A binder for this site on a putative cupin domain protein from Dothideomycetes had to solve two chemical problems at once: satisfy the backbone hydrogen bonds of an exposed strand, and cover the neighboring histidines and aromatic rings, which mixed flat nonpolar faces with polar edges. All structures and binding changes described here came from a computational model that evaluated predicted interfaces, and none was measured.

Target sequence: MESATGQIEPEAYWVKPTPHVPNSRLPILVYRDALKDTSPENILATIEPNGWLKGGQWKAYYVAHFHSNAHECYGVIKGSNVYLLGKSDIDPDVDEEGQAYGLKLFVQKGDVFVFPAGIAHASFEAKDDYEFVGLYPDRLLDKQAEIIKRPLKATKTD

Starting minibinder, 65 residues: MIASKKYRLSDEEARQLVRDVMQLADRMAEAGIDDRIIQVKRRKSDDGKDVIITVSTYELGEDVQ

A model of the two together, with the target as the first chain:
Amino acid sequence: MESATGQIEPEAYWVKPTPHVPNSRLPILVYRDALKDTSPENILATIEPNGWLKGGQWKAYYVAHFHSNAHECYGVIKGSNVYLLGKSDIDPDVDEEGQAYGLKLFVQKGDVFVFPAGIAHASFEAKDDYEFVGLYPDRLLDKQAEIIKRPLKATKTD
Amino acid sequence: MIASKKYRLSDEEARQLVRDVMQLADRMAEAGIDDRIIQVKRRKSDDGKDVIITVSTYELGEDVQ
């Protein structure tokens, strides 16, 4: 059976640096409802062939963290979560001009999303036993600011 | 896990540590070291006065969050 994850164009979001978080000039990418079979086995079979390697299978984690040199990809198995992205719990809510730091991003079962190296992330509000598979690029290429590995296949011209 | 170290730092020291870690990541990339991941966790200390930072390094492919 062909995957339902073919030519999905992702949503893209950017977050600026904060006093405590470097973030990235590369975007956060969200592929909504990209997985019809959300079993861990299918998530891995769908994403790993596109240059990703399983990091783990995890539940909601509320401590803000980032990876300095690795992009991450999450495939959502079940439940939902609002992530707080691009901001730590010790950053102010707004910059000196009153513009917000960070982004709250809702994801749910069937979504796939990628965040670049340097982007802080933590659960803000997880529901229904939120669980996901996390993956890293199979080769770390954190110096190519213009390129994010895409976890889902495009057409062969991509 | 290759290494992990926890720090209890002032706000300014924490900001400096993050800059240092990002610079380390750049040096690793320049040296062609791309098989290990640097993770930075941080939170407020229980008394709210300090920043707790854990810097961990582990091999790509380890099952660690």

In the starting model, I38 and V40 on the binder's second strand paired with the backbone of target S68 and F66. The binder's first helix lay against target P19, H20, P22, F66 and S68, while its third strand and tail reached target Y136 and W58. Every substitution was made in the binder, and each mutant was compared with the parent sequence, meaning the best design up to that point.

## Mutant 1: A14L+R43S

Helix residue A14 only grazed target H20, and R43 on the second strand was similarly peripheral to target D89. The pair was predicted to be severely damaging. No reliable pose emerged. Leucine may have crowded the helix, but such faint original contacts did not explain the result.

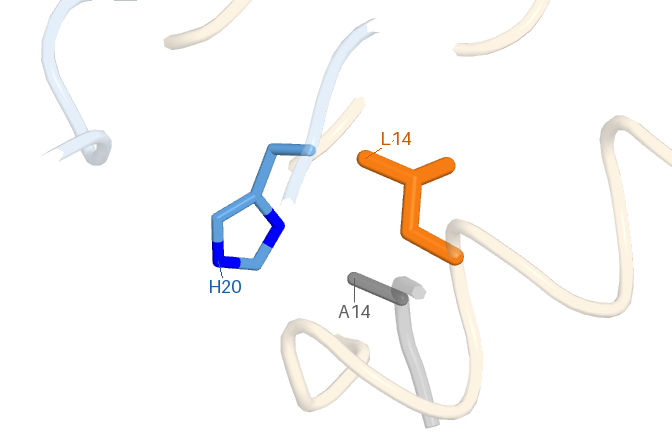
A14L beside target H20, with the mutant laid onto the parent's pose, the old side chain in gray, the new one in orange and the target residue in blue. Each close-up shows one of several predicted models, with close polar atoms joined by dashes; the text follows the consensus of the predictions, so the two can differ.

## Mutant 2: D34M+Q65V

Loop residue D34 formed a salt bridge with target R139, and the terminal Q65 rested against target W58. This mutant came out behind in the prediction and could not be placed with confidence. Methionine has no charge to offer an arginine, so losing the salt bridge was one plausible cause.

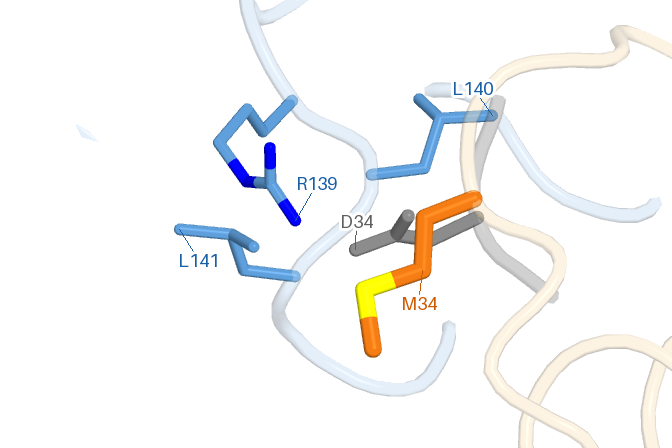
D34M with target R139, L140 and L141.

## Mutant 3: I37E+Y58L

On the second strand, I37 nestled among target H67, A70, Y136 and L140. On the third, Y58 hydrogen-bonded to target H67 and Y136. The modelled interface deteriorated sharply, leaving no dependable pose. A carboxylate was probably costly to bury in that largely nonpolar patch, and leucine could not replace the tyrosine's hydrogen bonds.

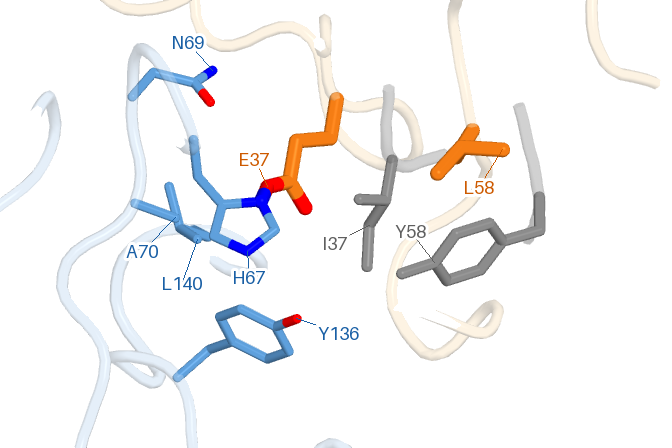
I37E+Y58L among target H67, N69, A70, Y136 and L140.

## Mutant 4: D11W+M22K

Both positions lay on the helix, where D11 hydrogen-bonded to target H20 and M22 leaned on target P22 and S68. The prediction put this mutant far behind, with its placement uncertain. Tryptophan may have disrupted the polar contact, or lysine may have brought charge to a spot that suited a neutral chain.

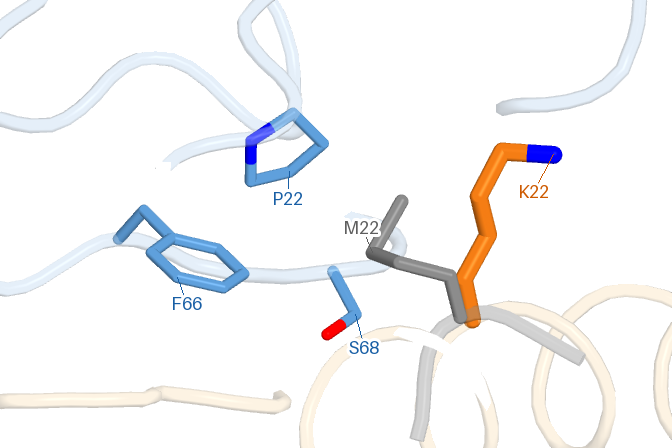
M22K laid onto the parent's pose, near target P22, F66 and S68.

## Mutant 5: R36H+Q39L+R42T

Along the second strand, the backbone of R36 hydrogen-bonded to target N69, and Q39 lay against target H65 and H67, hydrogen-bonding to the latter. R42 touched target H20, V21 and F66 and bonded to the backbones of target H20 and A64. The modelled interface improved greatly, and this mutant became the parent sequence.

H36 and T42 kept the bonds made through their backbones, while T42 now contacted target S88 and I90. L39 covered both histidines without a hydrogen bond. Leucine may have suited those ring faces, and threonine generally favors strands, but no substitution could be credited alone.

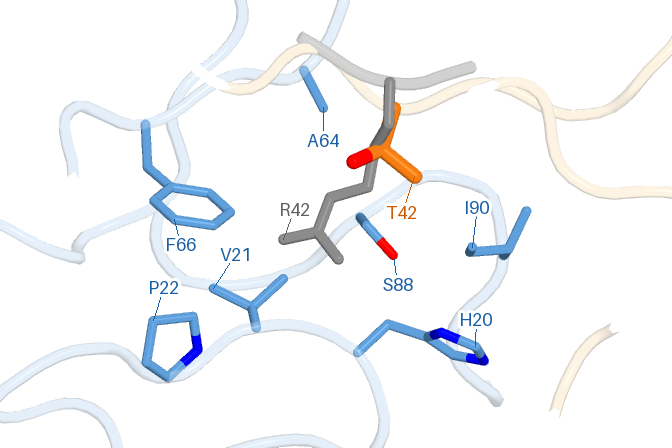
R42T with target H20, V21, P22, A64, F66, S88 and I90.

## Mutant 6: A25M+D34Y+R43G

Helix residue A25 sat against target S68, D34 paired with target R139 and touched L141, and R43 skimmed target D89 and I90. The combination came out far behind in the prediction. M25 reached target S68 and N69, Y34 met target L140, and G43 only brushed target I90. The added packing apparently did not repay the lost salt bridge, and glycine may also have loosened the strand.

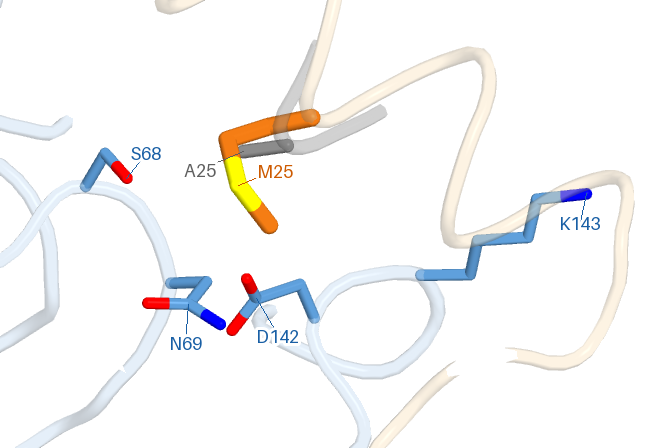
A25M near target S68, N69, D142 and K143.

## Mutant 7: A14L+A25F

Of these two helix alanines, A14 hardly reached target H20, whereas A25 contacted target S68. Enlarging both was predicted to be highly damaging. Without a trustworthy pose the cause remained uncertain, though the extra bulk may have kept the helix from seating.

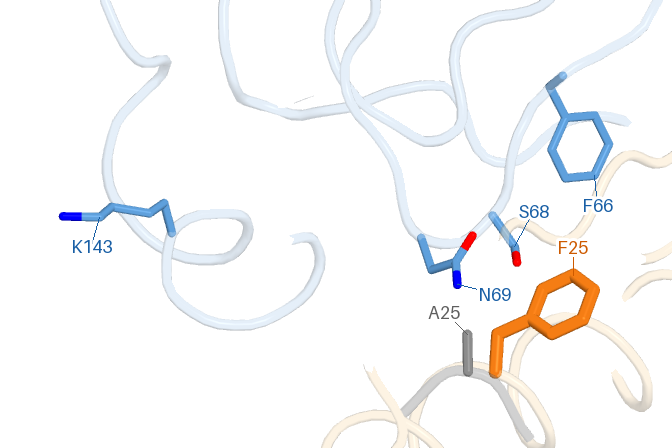
A25F near target F66, S68, N69 and K143.

## Mutant 8: K44A+D63Y

K44 on the second strand made glancing contact with target D89 and I90, and tail residue D63 hydrogen-bonded to target W58. A large deterioration of the modelled interface followed, and no clear binding arrangement remained. A bulky ring may have fitted the tail poorly, but the effect of losing the lysine could not be separated.

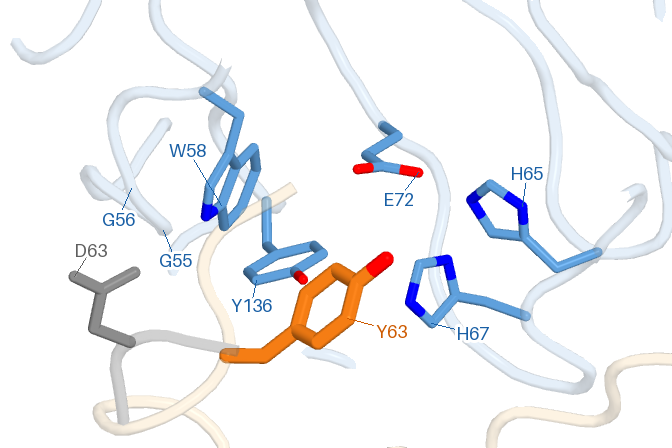
D63Y laid onto the parent's pose, with target residues including G55, W58, H67 and Y136.

## Mutant 9: V40R+K41W+Y58F

V40 met target F66 through both backbone pairing and packing. K41 hydrogen-bonded to target Y61 and lay along Y61 and H65, while Y58 bonded to target H67 and Y136. This mutant fell far behind in the prediction and had no settled pose. Two large side chains may have disturbed the paired strand, and phenylalanine lacked the tyrosine's hydroxyl.

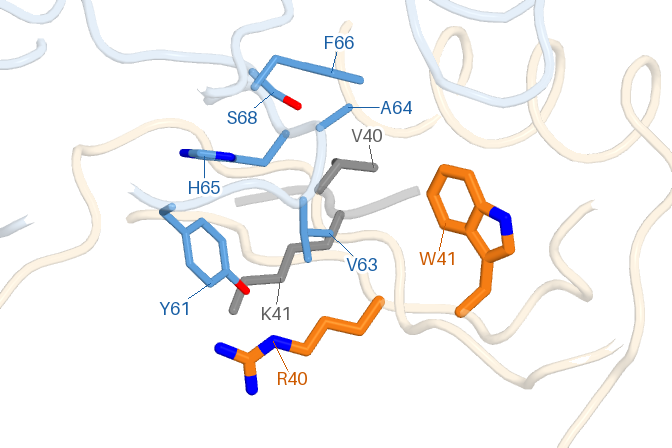
V40R+K41W laid onto the parent's pose, beside target Y61, V63, A64, H65, F66 and S68.

## Mutant 10: A14V+V21Y+Y58H

Helix residues A14 and V21 lightly brushed target H20 and S68, respectively, and Y58 hydrogen-bonded to target H67 and Y136. The modelled interface deteriorated badly, with no credible placement. Larger helix residues could have strained the binder's own packing, or histidine could have fallen short of the tyrosine's partners.

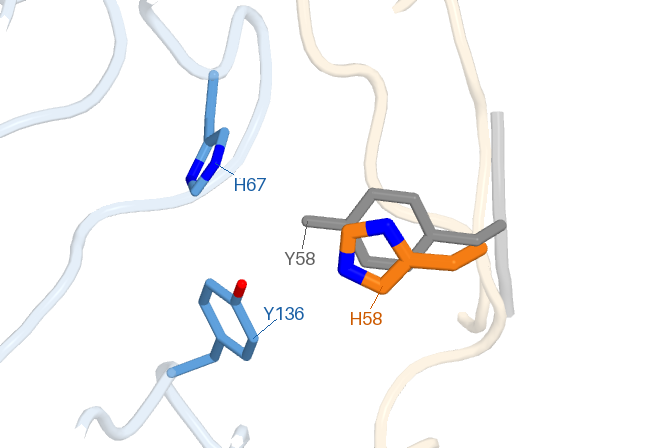
Y58H with target H67 and Y136.

## Mutant 11: M28W+D63E

M28 on the helix scarcely touched target N69, and D63 held its hydrogen bond to target W58. The pair was predicted to be advantageous, and both substitutions entered the parent sequence.

W28 still only grazed target N69, E63 merely skimmed target G55, and T42 lost its packing against target I90. These contacts did not explain the gain, although they suggested that the aspartate's hydrogen bond had been dispensable.

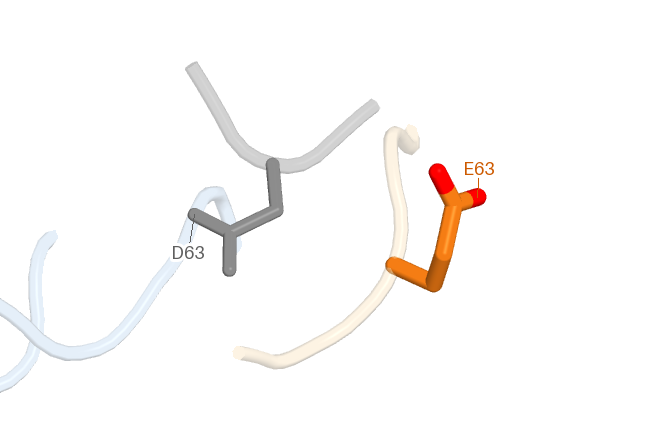
D63E with the old binder laid onto the new pose and no target residue close enough to be drawn.

## Mutant 12: R43F+Y58K

R43 lay at the fringe of target D89 and I90, and in this parent sequence Y58 had no consistent target contact. The mutant came out far behind in the prediction, without a reliable pose. Direct contacts offered little explanation, so either residue may have helped support the binder's own sheet.

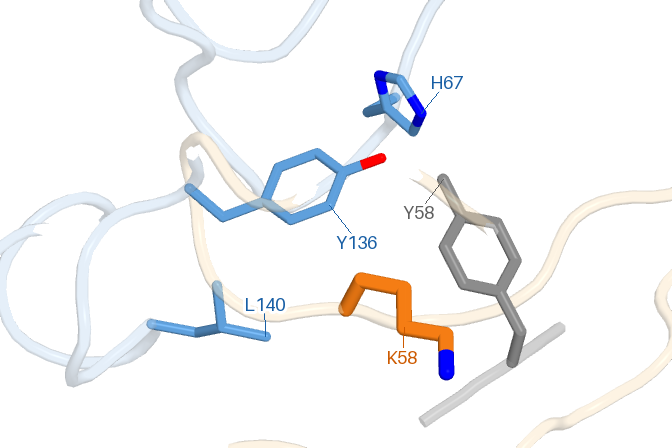
Y58K laid onto the parent's pose, near target H67, Y136 and L140.

## Mutant 13: R15A+T57I

Helix residue R15 stretched across target P19 and H20, while T57 on the third strand had no regular target partner. The modelled interface deteriorated. A15 hardly reached those residues, I57 gained no steady contact, and binder D11 lost its hydrogen bond to target H20. The long arginine had probably helped hold the helix against that loop.

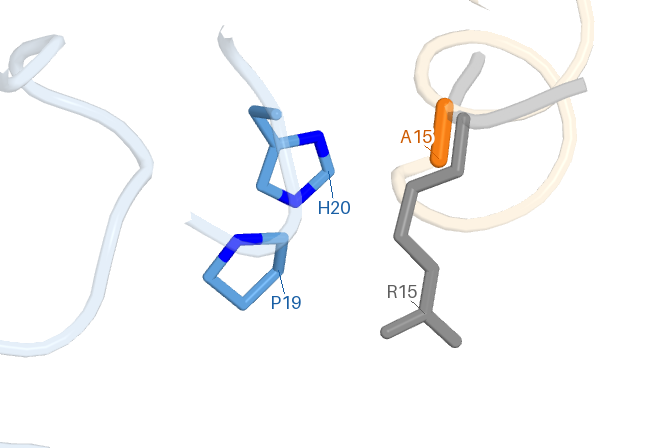
R15A beside target P19 and H20.

## Mutant 14: H36F+I37Y

H36 bonded through its backbone to target N69, and I37 was tucked against target H67, A70 and Y136. This mutant came out ahead in the prediction and became the parent sequence.

F36 kept the backbone bond. Y37 retained the isoleucine's contacts, reached target L140 and hydrogen-bonded to target Y136, so a ring with a polar tip plausibly suited this mixed surface. Elsewhere, A25 gained contact with target N69, and T42 regained target I90 but lost its backbone pairing with target A64. I38 gained a backbone hydrogen bond to target S68, giving up its packing there and its bond to target N69. The benefit could not be assigned to one substitution.

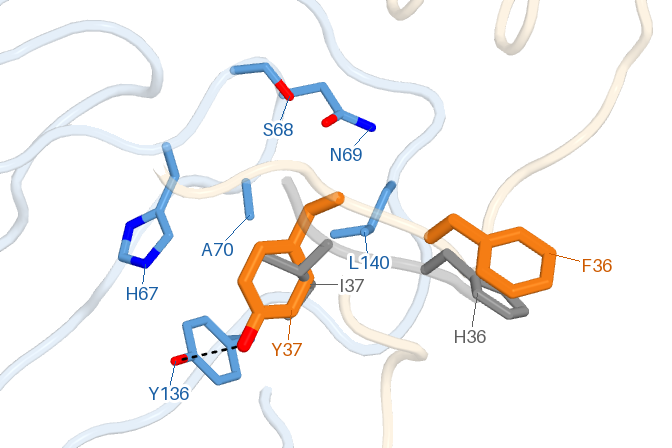
H36F+I37Y among target H67, S68, N69, A70, Y136 and L140.

## Mutant 15: V18A+L39F

Helix residue V18 pressed on target F66, and L39 covered target H65 and H67. These substitutions were predicted to be strongly damaging, and the pose became uncertain. Alanine may have left a gap, while a rigid phenylalanine may have been too large to fit over the histidines.

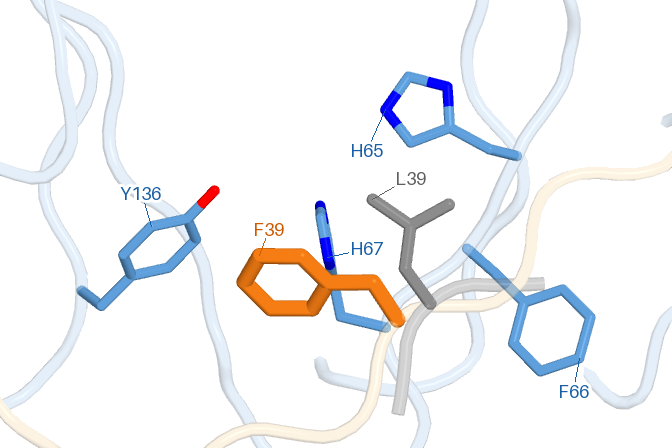
L39F with target H65, F66, H67 and Y136.

## Mutant 16: L39S+L60P

L39 lay over target H65 and H67, and loop residue L60 contacted target Y136, D138 and L140. The modelled interface deteriorated steeply. S39 only skimmed target H65, F66 and H67, P60 made no lasting contact, and D34 lost its backbone bond to target L140. Although I38 regained its bond to target N69 and Q65 met target W58, the loss of leucine packing probably outweighed both.

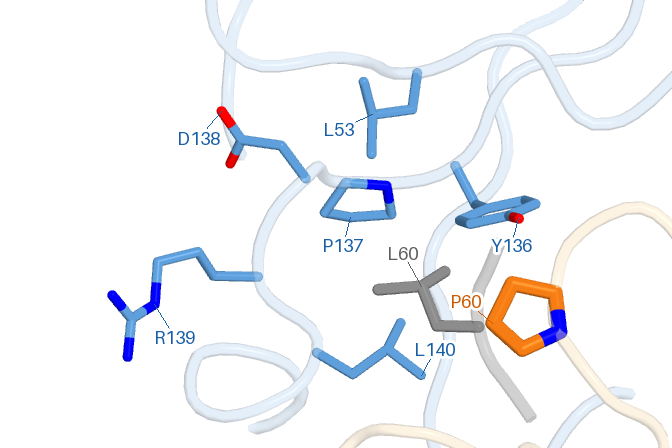
L60P near target L53, Y136, P137, D138, R139 and L140.

## Mutant 17: A29P+D34E

Helix residue A29 just reached target L141. D34 lay along target R139, L140 and L141, with a salt bridge to the arginine and a backbone bond to L140. The prediction placed the mutant far behind. P29 and E34 both contacted target L141, but the salt bridge and backbone bond disappeared, as did the packing of L60 against target D138. Glutamate's extra carbon may have spoiled the loop geometry despite preserving the charge, or proline may have distorted the helix.

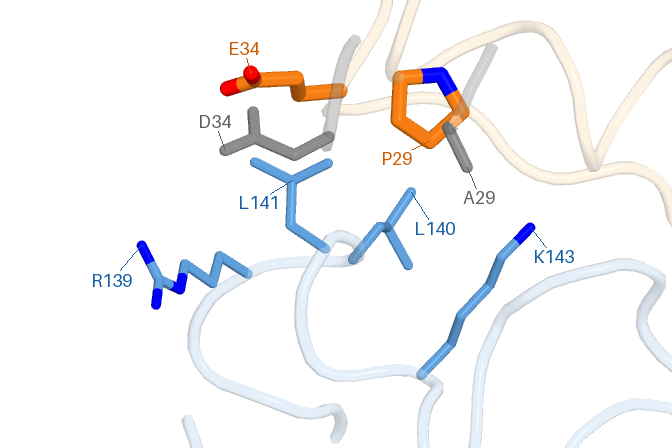
A29P+D34E with target R139, L140, L141 and K143.

## Mutant 18: Y37I+E63I

Y37 contacted target H67, A70, Y136 and L140 and hydrogen-bonded to Y136, while E63 now formed a salt bridge with target K54. Replacing both was predicted to be very damaging. I37 lacked the hydrogen bond and the contact with target L140, and I63 only brushed target G55 and W58. Nearby contacts shifted too, with D34 losing its backbone bond to target L140. The result supported a role for the tyrosine, though the missing salt bridge may also have mattered.

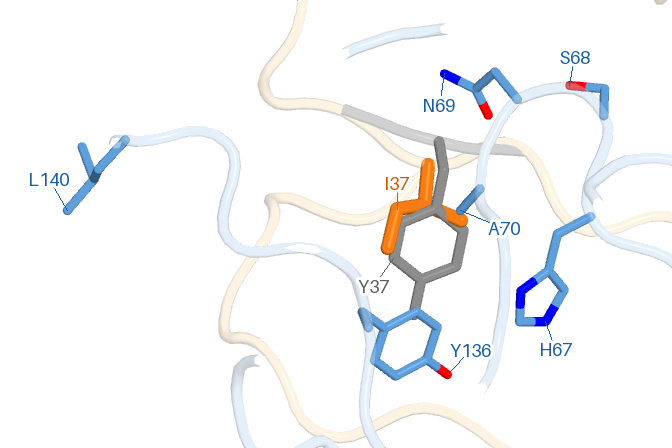
Y37I among target H67, S68, N69, A70, Y136 and L140.

## What the predictions favored

The best design was mutant 14, which carried M28W+R36F+I37Y+Q39L+R42T+D63E relative to the start. It came out far ahead of the starting design in the prediction, with a confidently modelled interface.

Final sequence: MIASKKYRLSDEEARQLVRDVMQLADRWAEAGIDDFYILVKTRKSDDGKDVIITVSTYELGEEVQ

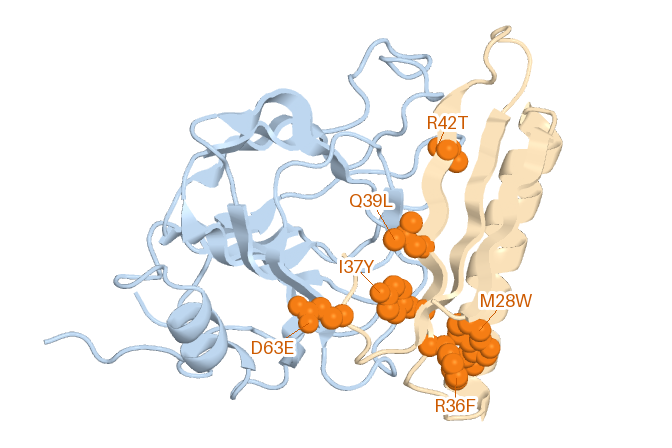
The whole final complex, with the target in pale blue, the binder in pale orange and the side chains that differ from the start as orange spheres.

Because substitutions always came in groups, preferences at single positions remained inferences. The predictions favored a binder strand paired with target S68 and F66 through I38 and V40. Along it, they favored a hydroxyl-bearing ring at position 37 beside target Y136, a medium aliphatic side chain at 39 over target H65 and H67, lysine at 41 against target Y61, and a compact threonine at 42 near target I90.

Around that strand, the favored binder kept a short acidic residue at 34 for target R139, leucine at 60 against target Y136 and L140, and glutamate at 63 near target K54. Its helix offered D11 and R15 to target H20, nonpolar V18 and M22 to target F66 and P22, and D26 to target K143.

The predictions disfavored combinations that enlarged binder A14 or A25, put charge at 22, 37 or 40, gave position 39 a tiny or aromatic side chain, or introduced proline at 29 or 60. Every mutant that replaced binder D34, R43 or Y58 also fell behind, even though the last two had little direct target contact in the final model.